Fitting a helical minibinder to an arginine-rich face of a Streptomyces N-acetyltransferase

An arginine-rich surface with exposed hydrophobic groups poses an awkward problem: a binder has to cover the greasy parts while leaving the charges satisfied, either by water or by polar partners. That was the situation at this site on a Streptomyces N-acetyltransferase. All the structures and outcomes here reflect how a predictive model saw the interface, and none came from an experiment.

Target: MNTFRTATARDIPDVAATLTEAFATDPPTQWVFPDGTAAVSRFFTHVADRVHTAGGIVELLPDRAAMIALPPHVRLPGEAADGRQAEIQRRLADRHPLTPHYYLLFYGVRTAHQGSGLGGRMLARLTSRADRDRVGTYTEASTWRGARLMLRHGFHATRPLRLPDGPSMFPLWRDPIHDHSD

Starting binder: ELDLFNLDDDIEKAFSELFKLYDKYKDKGDFEKFKEQAEKLFKVFFKILKDEDDRKFFKQYEEALLEEFKEDLQ

Predicted complex (target, then binder):
Amino acid sequence: MNTFRTATARDIPDVAATLTEAFATDPPTQWVFPDGTAAVSRFFTHVADRVHTAGGIVELLPDRAAMIALPPHVRLPGEAADGRQAEIQRRLADRHPLTPHYYLLFYGVRTAHQGSGLGGRMLARLTSRADRDRVGTYTEASTWRGARLMLRHGFHATRPLRLPDGPSMFPLWRDPIHDHSD
Amino acid sequence: ELDLFNLDDDIEKAFSELFKLYDKYKDKGDFEKFKEQAEKLFKVFFKILKDEDDRKFFKQYEEALLEEFKEDLQ
């Protein structure tokens, strides 16, 4: 059995392909990129590369699963945006907590491997780091079902948000578990 | 029940209505009217939610939205 590993630059295409597939029917993703898969693929390639370059977390199980996250105080450089990309950035920023935290940007499992527990294993890798560092974990679920899954992993709801003429998103916070962080 | 077969759709519909209420009364600055209407919506929706996790999440969401509204009036 293969294990999750840190992506190298050569792994970025695999990470992007996995997330493109996992987010193919994701309502906020479709709202931002209504013209389809090519724009989504370019977006995930770009984000994975930027996070990798910034010293963030890009992890994968090759051809199966991928995660993009930021440790506390690691920030992506600002980029000019317009239209729906600018709008979602503003709304997400308005909800973003100021308390130090790990930020889960994206994670996904390819369709053929869903239901195998890989998503939960990726999430546990991130929250275990958060527990060791004694900080929270923050994310914005893109669906109600995703938000319910996060509840089972110790997250709770924070301020809700809605995209203009678009779907809702569900910001969620998890406090670190002190008894297990040592 | 037919509503149980479409639970995710009912939940998304409920959030859509809640945000319409928020927008409507936020423009008027009327927290008490928003709270009154939002609580009516949550009571109706809460009666059809059977899953304890759904009820817990919806209650947390209601509380967060009411607090957000109050803070925006400050």
């Amino acid at each position: 059995m293969n294990t999750f590993r840190t992506a190298t630059a050569r792994d970025i295409p695999d990470v992007a392909a996995t997330l493109t597939e996992a987010f193919a029917t994701d309502p906020p993703t479709q709202w931002v990129f209504p013209d389809g898969t090519a724009a989504v693929s370019r977006f995930f390639t770009h984000v994975a590369d930027r996070v990798h370059t910034a010293g963030g977390i890009v992890e994968l199980l090759p051809d199966r699963a991928a995660m993009i996250a930021l440790p506390p105080h690691v920030r992506l450089p600002g980029e000019a945006a317009d239209g729906r990309q600018a709008e979602i950035q503003r709304r997400l920023a308005d909800r973003h907590p100021l308390t130090p935290h790990y930020y889960l940007l994206f994670y996904g499992v390819r369709t053929a491997h869903q239901g195998s527990g890989l998503g939960g294993r990726m999430l546990a890798r991130l929250t275990s780091r958060a527990d060791r560092d004694r900080v929270g974990t923050y994310t914005e679920a893109s669906t109600w079902r995703g938000a319910r899954l996060m509840l089972r992993h110790g997250f709770h709801a924070t301020r809700p948000l809605r995209l203009p003429d678009g779907p809702s998103m569900f910001p969620l916070w998890r406090d670190p578990i002190h008894d297990h962080s040592d | 029940e037919l509503d149980l077969f479409n639970l995710d759709d009912d939940i998304e519909k409920a959030f859509s209505e809640l945000f319409k209420l928020y927008d409507k009364y936020k423009d008027k600055g009327d927290f008490e009217k928003f709270k009154e209407q939002a609580e009516k919506l949550f009571k109706v929706f809460f009666k059809i939610l059977k899953d304890e996790d759904d009820r817990k999440f919806f209650k947390q969401y209601e509380e967060a939205l009411l607090e957000e509204f109050k803070e925006d009036l400050q």

The binder had 74 residues, and every residue mentioned with a higher number belongs to the target. At the start, binder helix 1 ran from the target's Trp144 toward Arg162, while helix 3 crossed Trp144, Leu151, Phe170 and Pro160. Acidic side chains paired with the surrounding arginines. Each mutant was made from the incumbent, the best design up to that point, and compared with it.

The first mutant combined Ile11 to Asn with Tyr61 to Thr and was predicted to impair binding. Ile11, on helix 1, had rested against the target's Trp144, and Tyr61, on helix 3, against Pro160 and Phe170. No reliable pose emerged for the mutant. Both edits removed hydrophobic surface, a plausible cause, although their effects could not be separated.

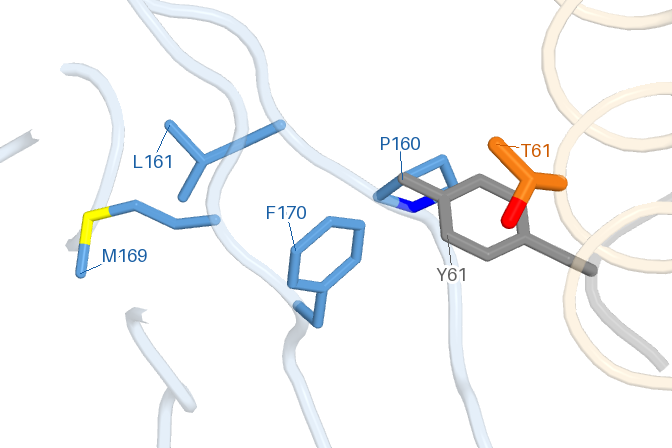
Tyr61 to Thr near the target's Pro160 and Phe170, with the old side chain gray, the new one orange and target residues blue. Each close-up shows one of several predicted models, with close polar atoms joined by dashes; the text counts only contacts that most of the models share.

Glu71 to Arg, near the end of helix 3, outperformed the starting design in silico and became the incumbent. The glutamate had had no consistent partner, whereas the arginine lay against the target's Arg159 despite their shared charge. Arginines can stack through their flat guanidinium groups, which may have helped. Elsewhere, binder Glu12 gained contact with Trp144 and a hydrogen bond to its backbone, while Asp51 lost its salt bridge to Arg148, so the benefit need not have been local.

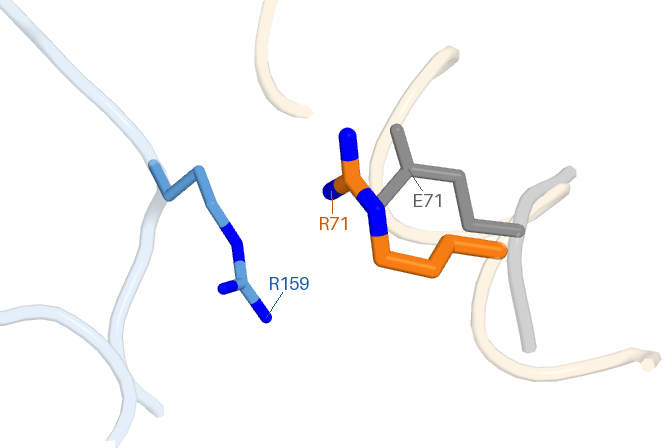
Glu71 to Arg beside the target's Arg159, with the old binder laid onto the new pose.

Asp53 to Ile together with Asp72 to Glu was predicted to improve binding, and both helix 3 edits were carried forward. Asp53 had by then only grazed the target's Leu151 and Arg152, and isoleucine gave Leu151 a nonpolar partner. Asp72 had made no lasting contact, while the longer glutamate just reached Arg91. Either edit could have supplied the gain.

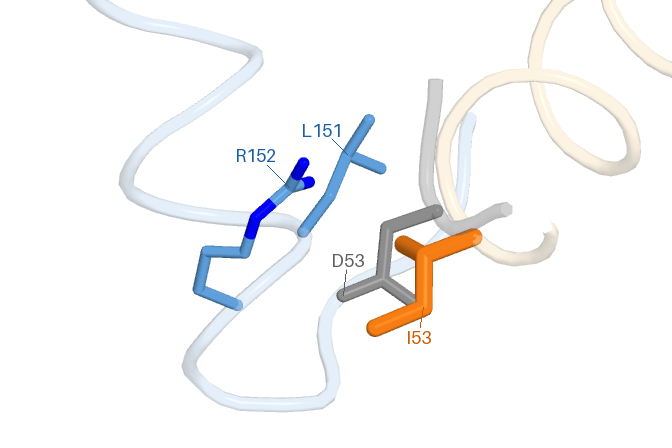
Asp53 to Ile near the target's Leu151 and Arg152.

Changing Phe19 to Arg on helix 1 was predicted to be severely damaging. The ring had lain against the target's Arg162 and Ser168, and without it the binder could not be placed with confidence. An aromatic face is a good partner for arginine, so exchanging it for another positive charge probably cost packing and added repulsion.

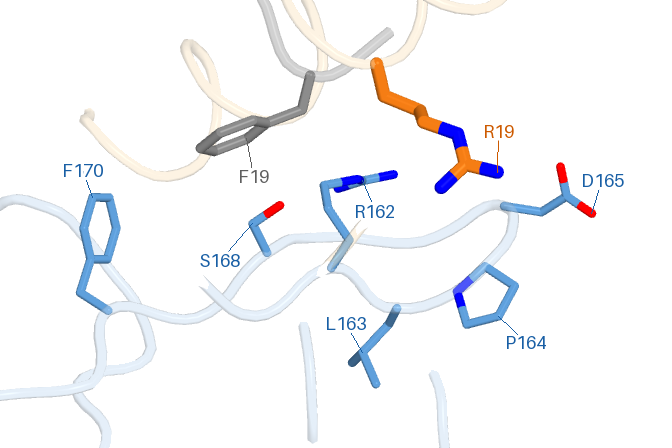
Phe19 to Arg near the target's Arg162, Ser168 and Phe170, with the mutant laid onto the earlier design's pose.

Gln60 to Tyr, on helix 3, underperformed badly in silico. The glutamine had only brushed the target's His156, yet the mutant had no dependable pose. Such a slight contact did not explain so large a loss, though a bulky, rigid ring may have been hard to accommodate.

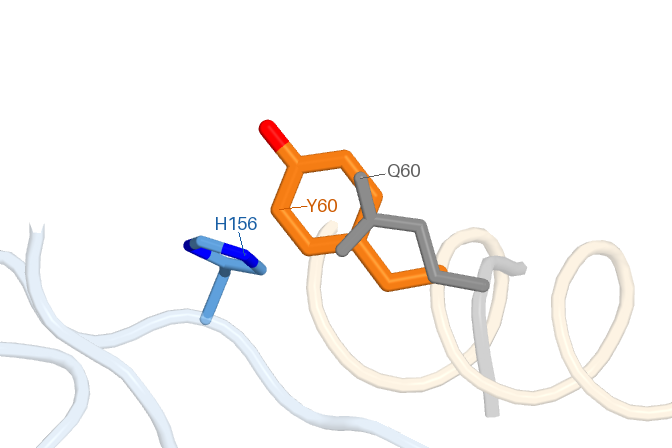
Gln60 to Tyr beside the target's His156.

With Glu12 to Trp, the edit was predicted to impair binding sharply. This helix 1 glutamate had nestled against the target's Thr143 and Trp144 and hydrogen bonded to the backbone of Trp144 and Arg145. The mutant's placement was uncertain. Tryptophan has no side-chain oxygen to accept hydrogen bonds from backbone amides, and its size probably made matters worse.

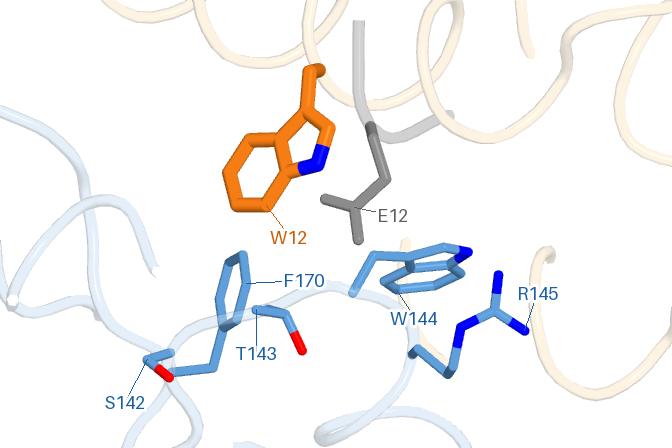
Glu12 to Trp near the target's Thr143, Trp144 and Arg145.

Asp8 to Glu, early in helix 1, was predicted to be damaging. Aspartate had hydrogen bonded to the target's Trp144 and sat against both it and Arg145, but glutamate held no stable contact. Since the charge was unchanged, the extra methylene presumably carried the carboxylate out of position.

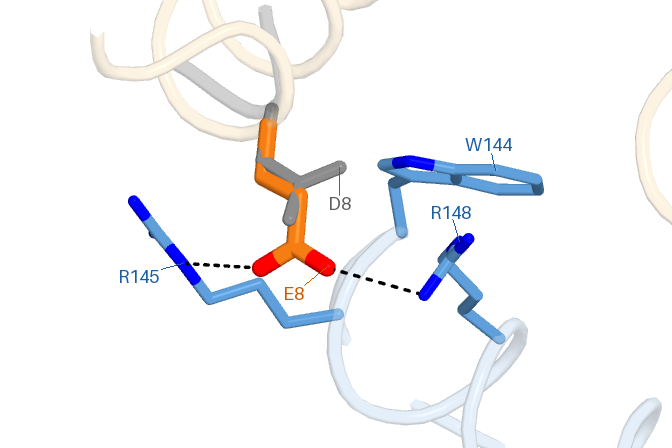
Asp8 to Glu near the target's Trp144, Arg145 and Arg148.

A mutant pairing Tyr22 to Leu with Ala64 to Glu underperformed by a wide margin in silico. Tyr22, on helix 1, had leaned on the target's Arg162, and Ala64, on helix 3, on Pro160. No convincing pose remained. Losing a ring beside arginine and pressing a carboxylate against proline were both plausible costs, but neither was tested alone.

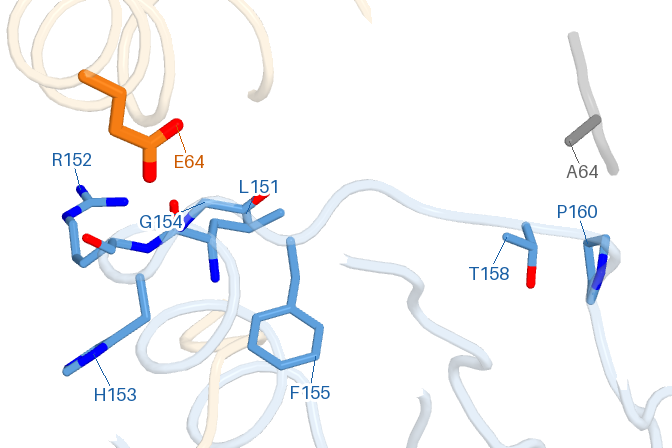
Ala64 to Glu with the target's Thr158 and Pro160, the mutant laid onto the earlier design's pose.

Phe15 to Val plus Asp23 to Gln, both on helix 1, was predicted to be highly damaging. Phe15 had spanned the target's Trp144 and Phe170, and Asp23 had formed a salt bridge with Arg162, albeit close to the like-charged Asp165. Neither replacement kept a steady contact, and binder Asp8 and Asp9 lost contacts with Arg145. Valine was probably too short and glutamine lacked the charge, so either could have loosened the helix.

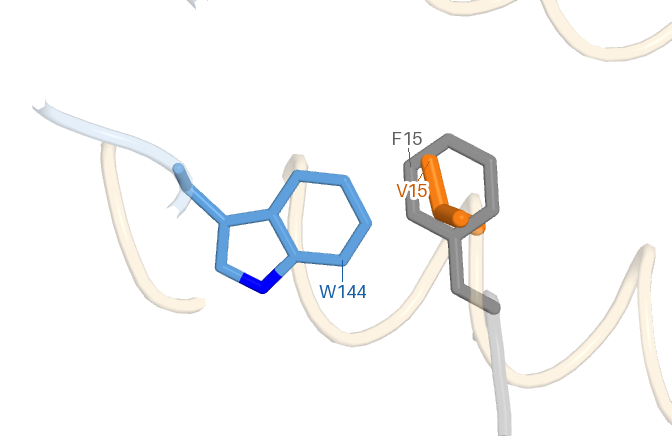
Phe15 to Val near the target's Trp144, with the old binder laid onto the new pose.

Ala64 to Leu was predicted to be advantageous and gave a new incumbent. Where alanine had reached only the target's Pro160, leucine also covered Ala157 and Thr158. On the other helix, binder Phe19 gained contact with Phe170. The larger nonpolar side chain apparently filled spare room against this target loop without burying a charge.

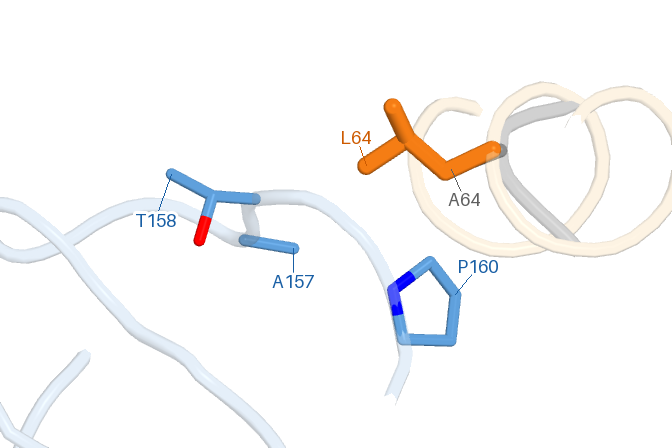
Ala64 to Leu with the target's Ala157, Thr158 and Pro160.

Phe19 to Arg, repeated with Leu64 in place, underperformed in silico. Phenylalanine had touched the target's Arg162, Ser168 and Phe170, whereas arginine kept only Arg162, with their positive charges close together. Binder Glu72 also lost a salt bridge it had formed with Arg91. The penalty was smaller than before, perhaps because Leu64 steadied the complex, but an arginine pair was still a poor substitute for the ring.

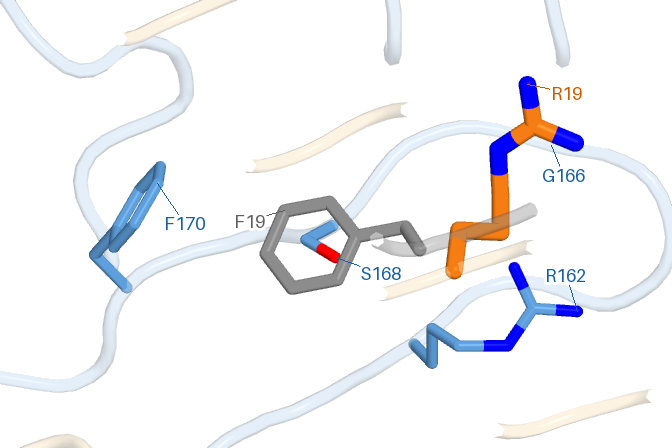
Phe19 to Arg among the target's Arg162, Ser168 and Phe170.

The reversion of Arg71 to Glu was predicted to impair binding greatly. Glutamate replaced the like-charge contact with a salt bridge to the target's Arg159, which on paper looked attractive. However, binder Asp8, far away on helix 1, lost its hold on Trp144 and Arg145. The local chemistry did not explain the result. Arg71 may have supported a better seating of the whole binder.

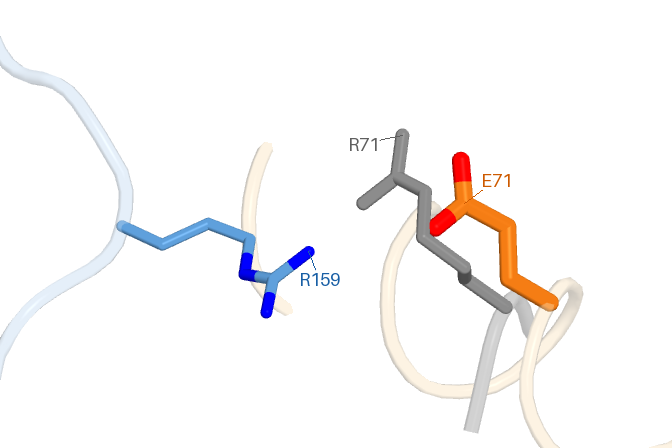
Arg71 to Glu beside the target's Arg159, with the old binder laid onto the new pose.

Ile11 to Gln alongside Glu12 to Gln underperformed heavily in silico. Gln11 still touched the target's Trp144, as isoleucine had, but Gln12 merely skimmed it, without the glutamate's backbone hydrogen bonds or Thr143 contact. The binder shifted, and Asp8 came away from Trp144 and Arg145. This mutant alone could not show which edit had unsettled helix 1.

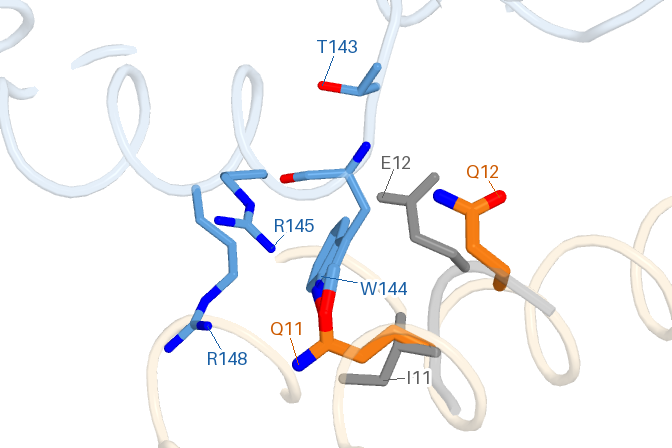
Ile11 to Gln and Glu12 to Gln near the target's Thr143, Trp144 and Arg145.

Combining Ile11 to Gln with Phe19 to Arg was predicted to be very damaging. Gln11 stayed against the target's Trp144, while Arg19 retained only a faint contact with Ser168 out of the ring's former patch. Again the pose moved and Asp8 lost its contacts. Because Arg19 alone had cost less on this incumbent, Gln11 seemed to add harm, perhaps because a polar amide covers an indole less favorably than isoleucine does.

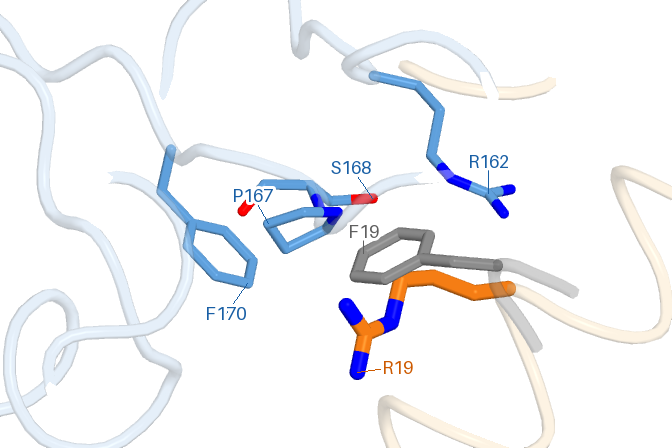
Phe19 to Arg near the target's Arg162, Pro167, Ser168 and Phe170.

Phe15 to Tyr with Tyr61 to Trp was predicted to impair binding substantially. Tyr15 preserved the contacts with the target's Trp144 and Phe170, but Trp61 kept Pro160 and lost Phe170. Binder Asp8, Asp9 and Glu12 all gave up contacts with Arg145. The added hydroxyl, the larger ring or both may have disturbed a close fit, so being aromatic was apparently not enough.

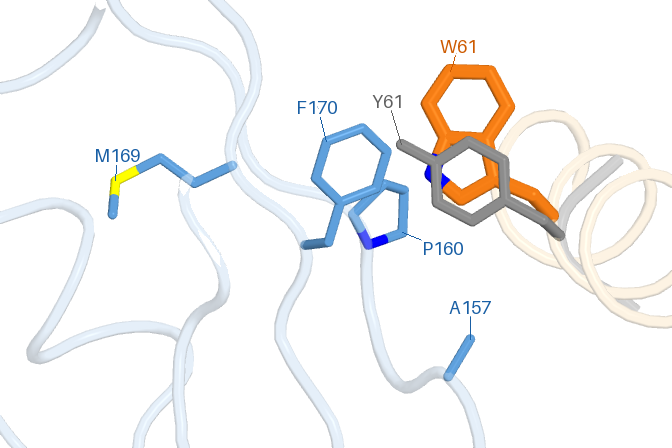
Tyr61 to Trp near the target's Ala157, Pro160 and Phe170.

Tyr22 to Phe was predicted to be tolerated, with no clear gain, so the incumbent stayed. Phenylalanine lay against the target's Arg162 just as tyrosine had, suggesting that the hydroxyl contributed little.

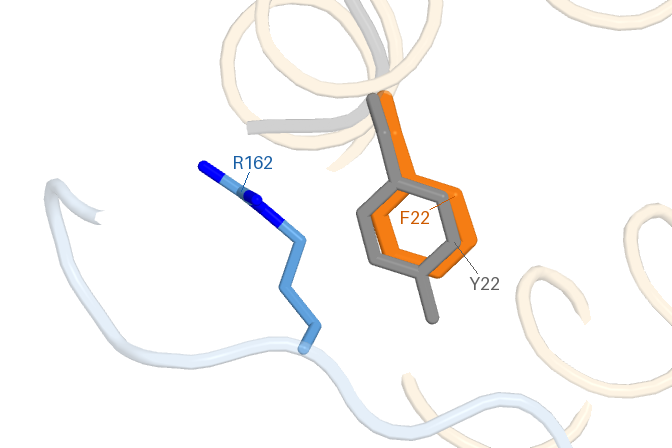
Tyr22 to Phe beside the target's Arg162.

Glu12 to Gln on its own performed about as well as the incumbent in silico and was not adopted. Glutamine kept the contact with the target's Thr143 and the hydrogen bond to the Trp144 backbone, though not the one to Arg145, and binder Asp8 gained a salt bridge to Arg145. An amide oxygen can also accept a hydrogen bond, so the charge seemed dispensable. This implicated Gln11, alone or in combination, in the earlier double glutamine result.

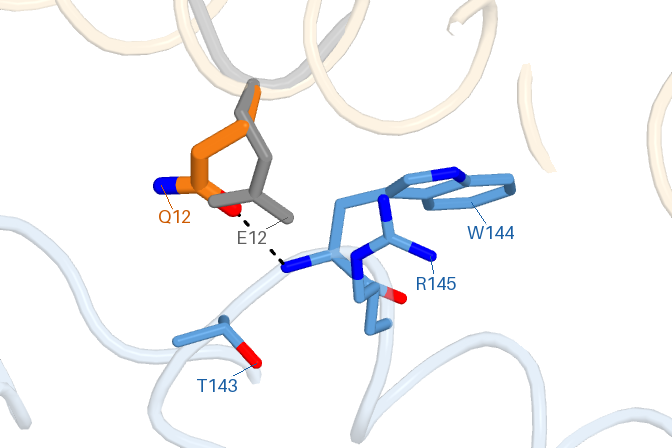
Glu12 to Gln with the target's Thr143, Trp144 and Arg145.

The best design overall carried Asp53 to Ile, Ala64 to Leu, Glu71 to Arg and Asp72 to Glu, all on helix 3. It far outperformed the starting binder in silico, with a confidently predicted interface.

Final binder: ELDLFNLDDDIEKAFSELFKLYDKYKDKGDFEKFKEQAEKLFKVFFKILKDEIDRKFFKQYEELLLEEFKRELQ

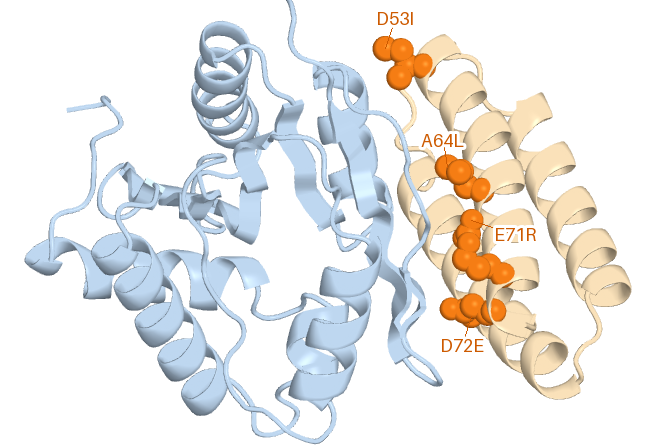
The final complex, with the target pale blue, the binder pale orange and side chains that differ from the start as orange spheres.

Taken together, the predictions favored a closely fitted hydrophobic center. Binder Ile11, Phe15, Phe57, Phe58 and Tyr61 covered the target's Trp144 and Phe170, with Ile53 on Leu151 and Leu64 against Ala157, Thr158 and Pro160. Leu64 had direct support from a single edit, while the case for positions 11, 15, 53 and 61 rested on paired edits, and 57 and 58 were never varied. Beside the target's Arg162, the predictions favored phenylalanine at 19 and accepted either tyrosine or phenylalanine at 22.

Around that center, they favored a short aspartate at binder position 8 and a hydrogen bond acceptor, glutamate or glutamine, at 12. Asp9, Asp23, Asp51, Asp54, Glu68 and Glu72 formed modelled salt bridges with the target's arginines, yet position 71 preferred arginine to glutamate. The changes to avoid, by these predictions, were bulky rings at 12 or 60, arginine at 19, a longer acid at 8, and probably polar or resized side chains at 11, 15 and 61. An extra salt bridge was no guarantee of a better prediction, especially when helix 1 lost contacts around Trp144 and Arg145.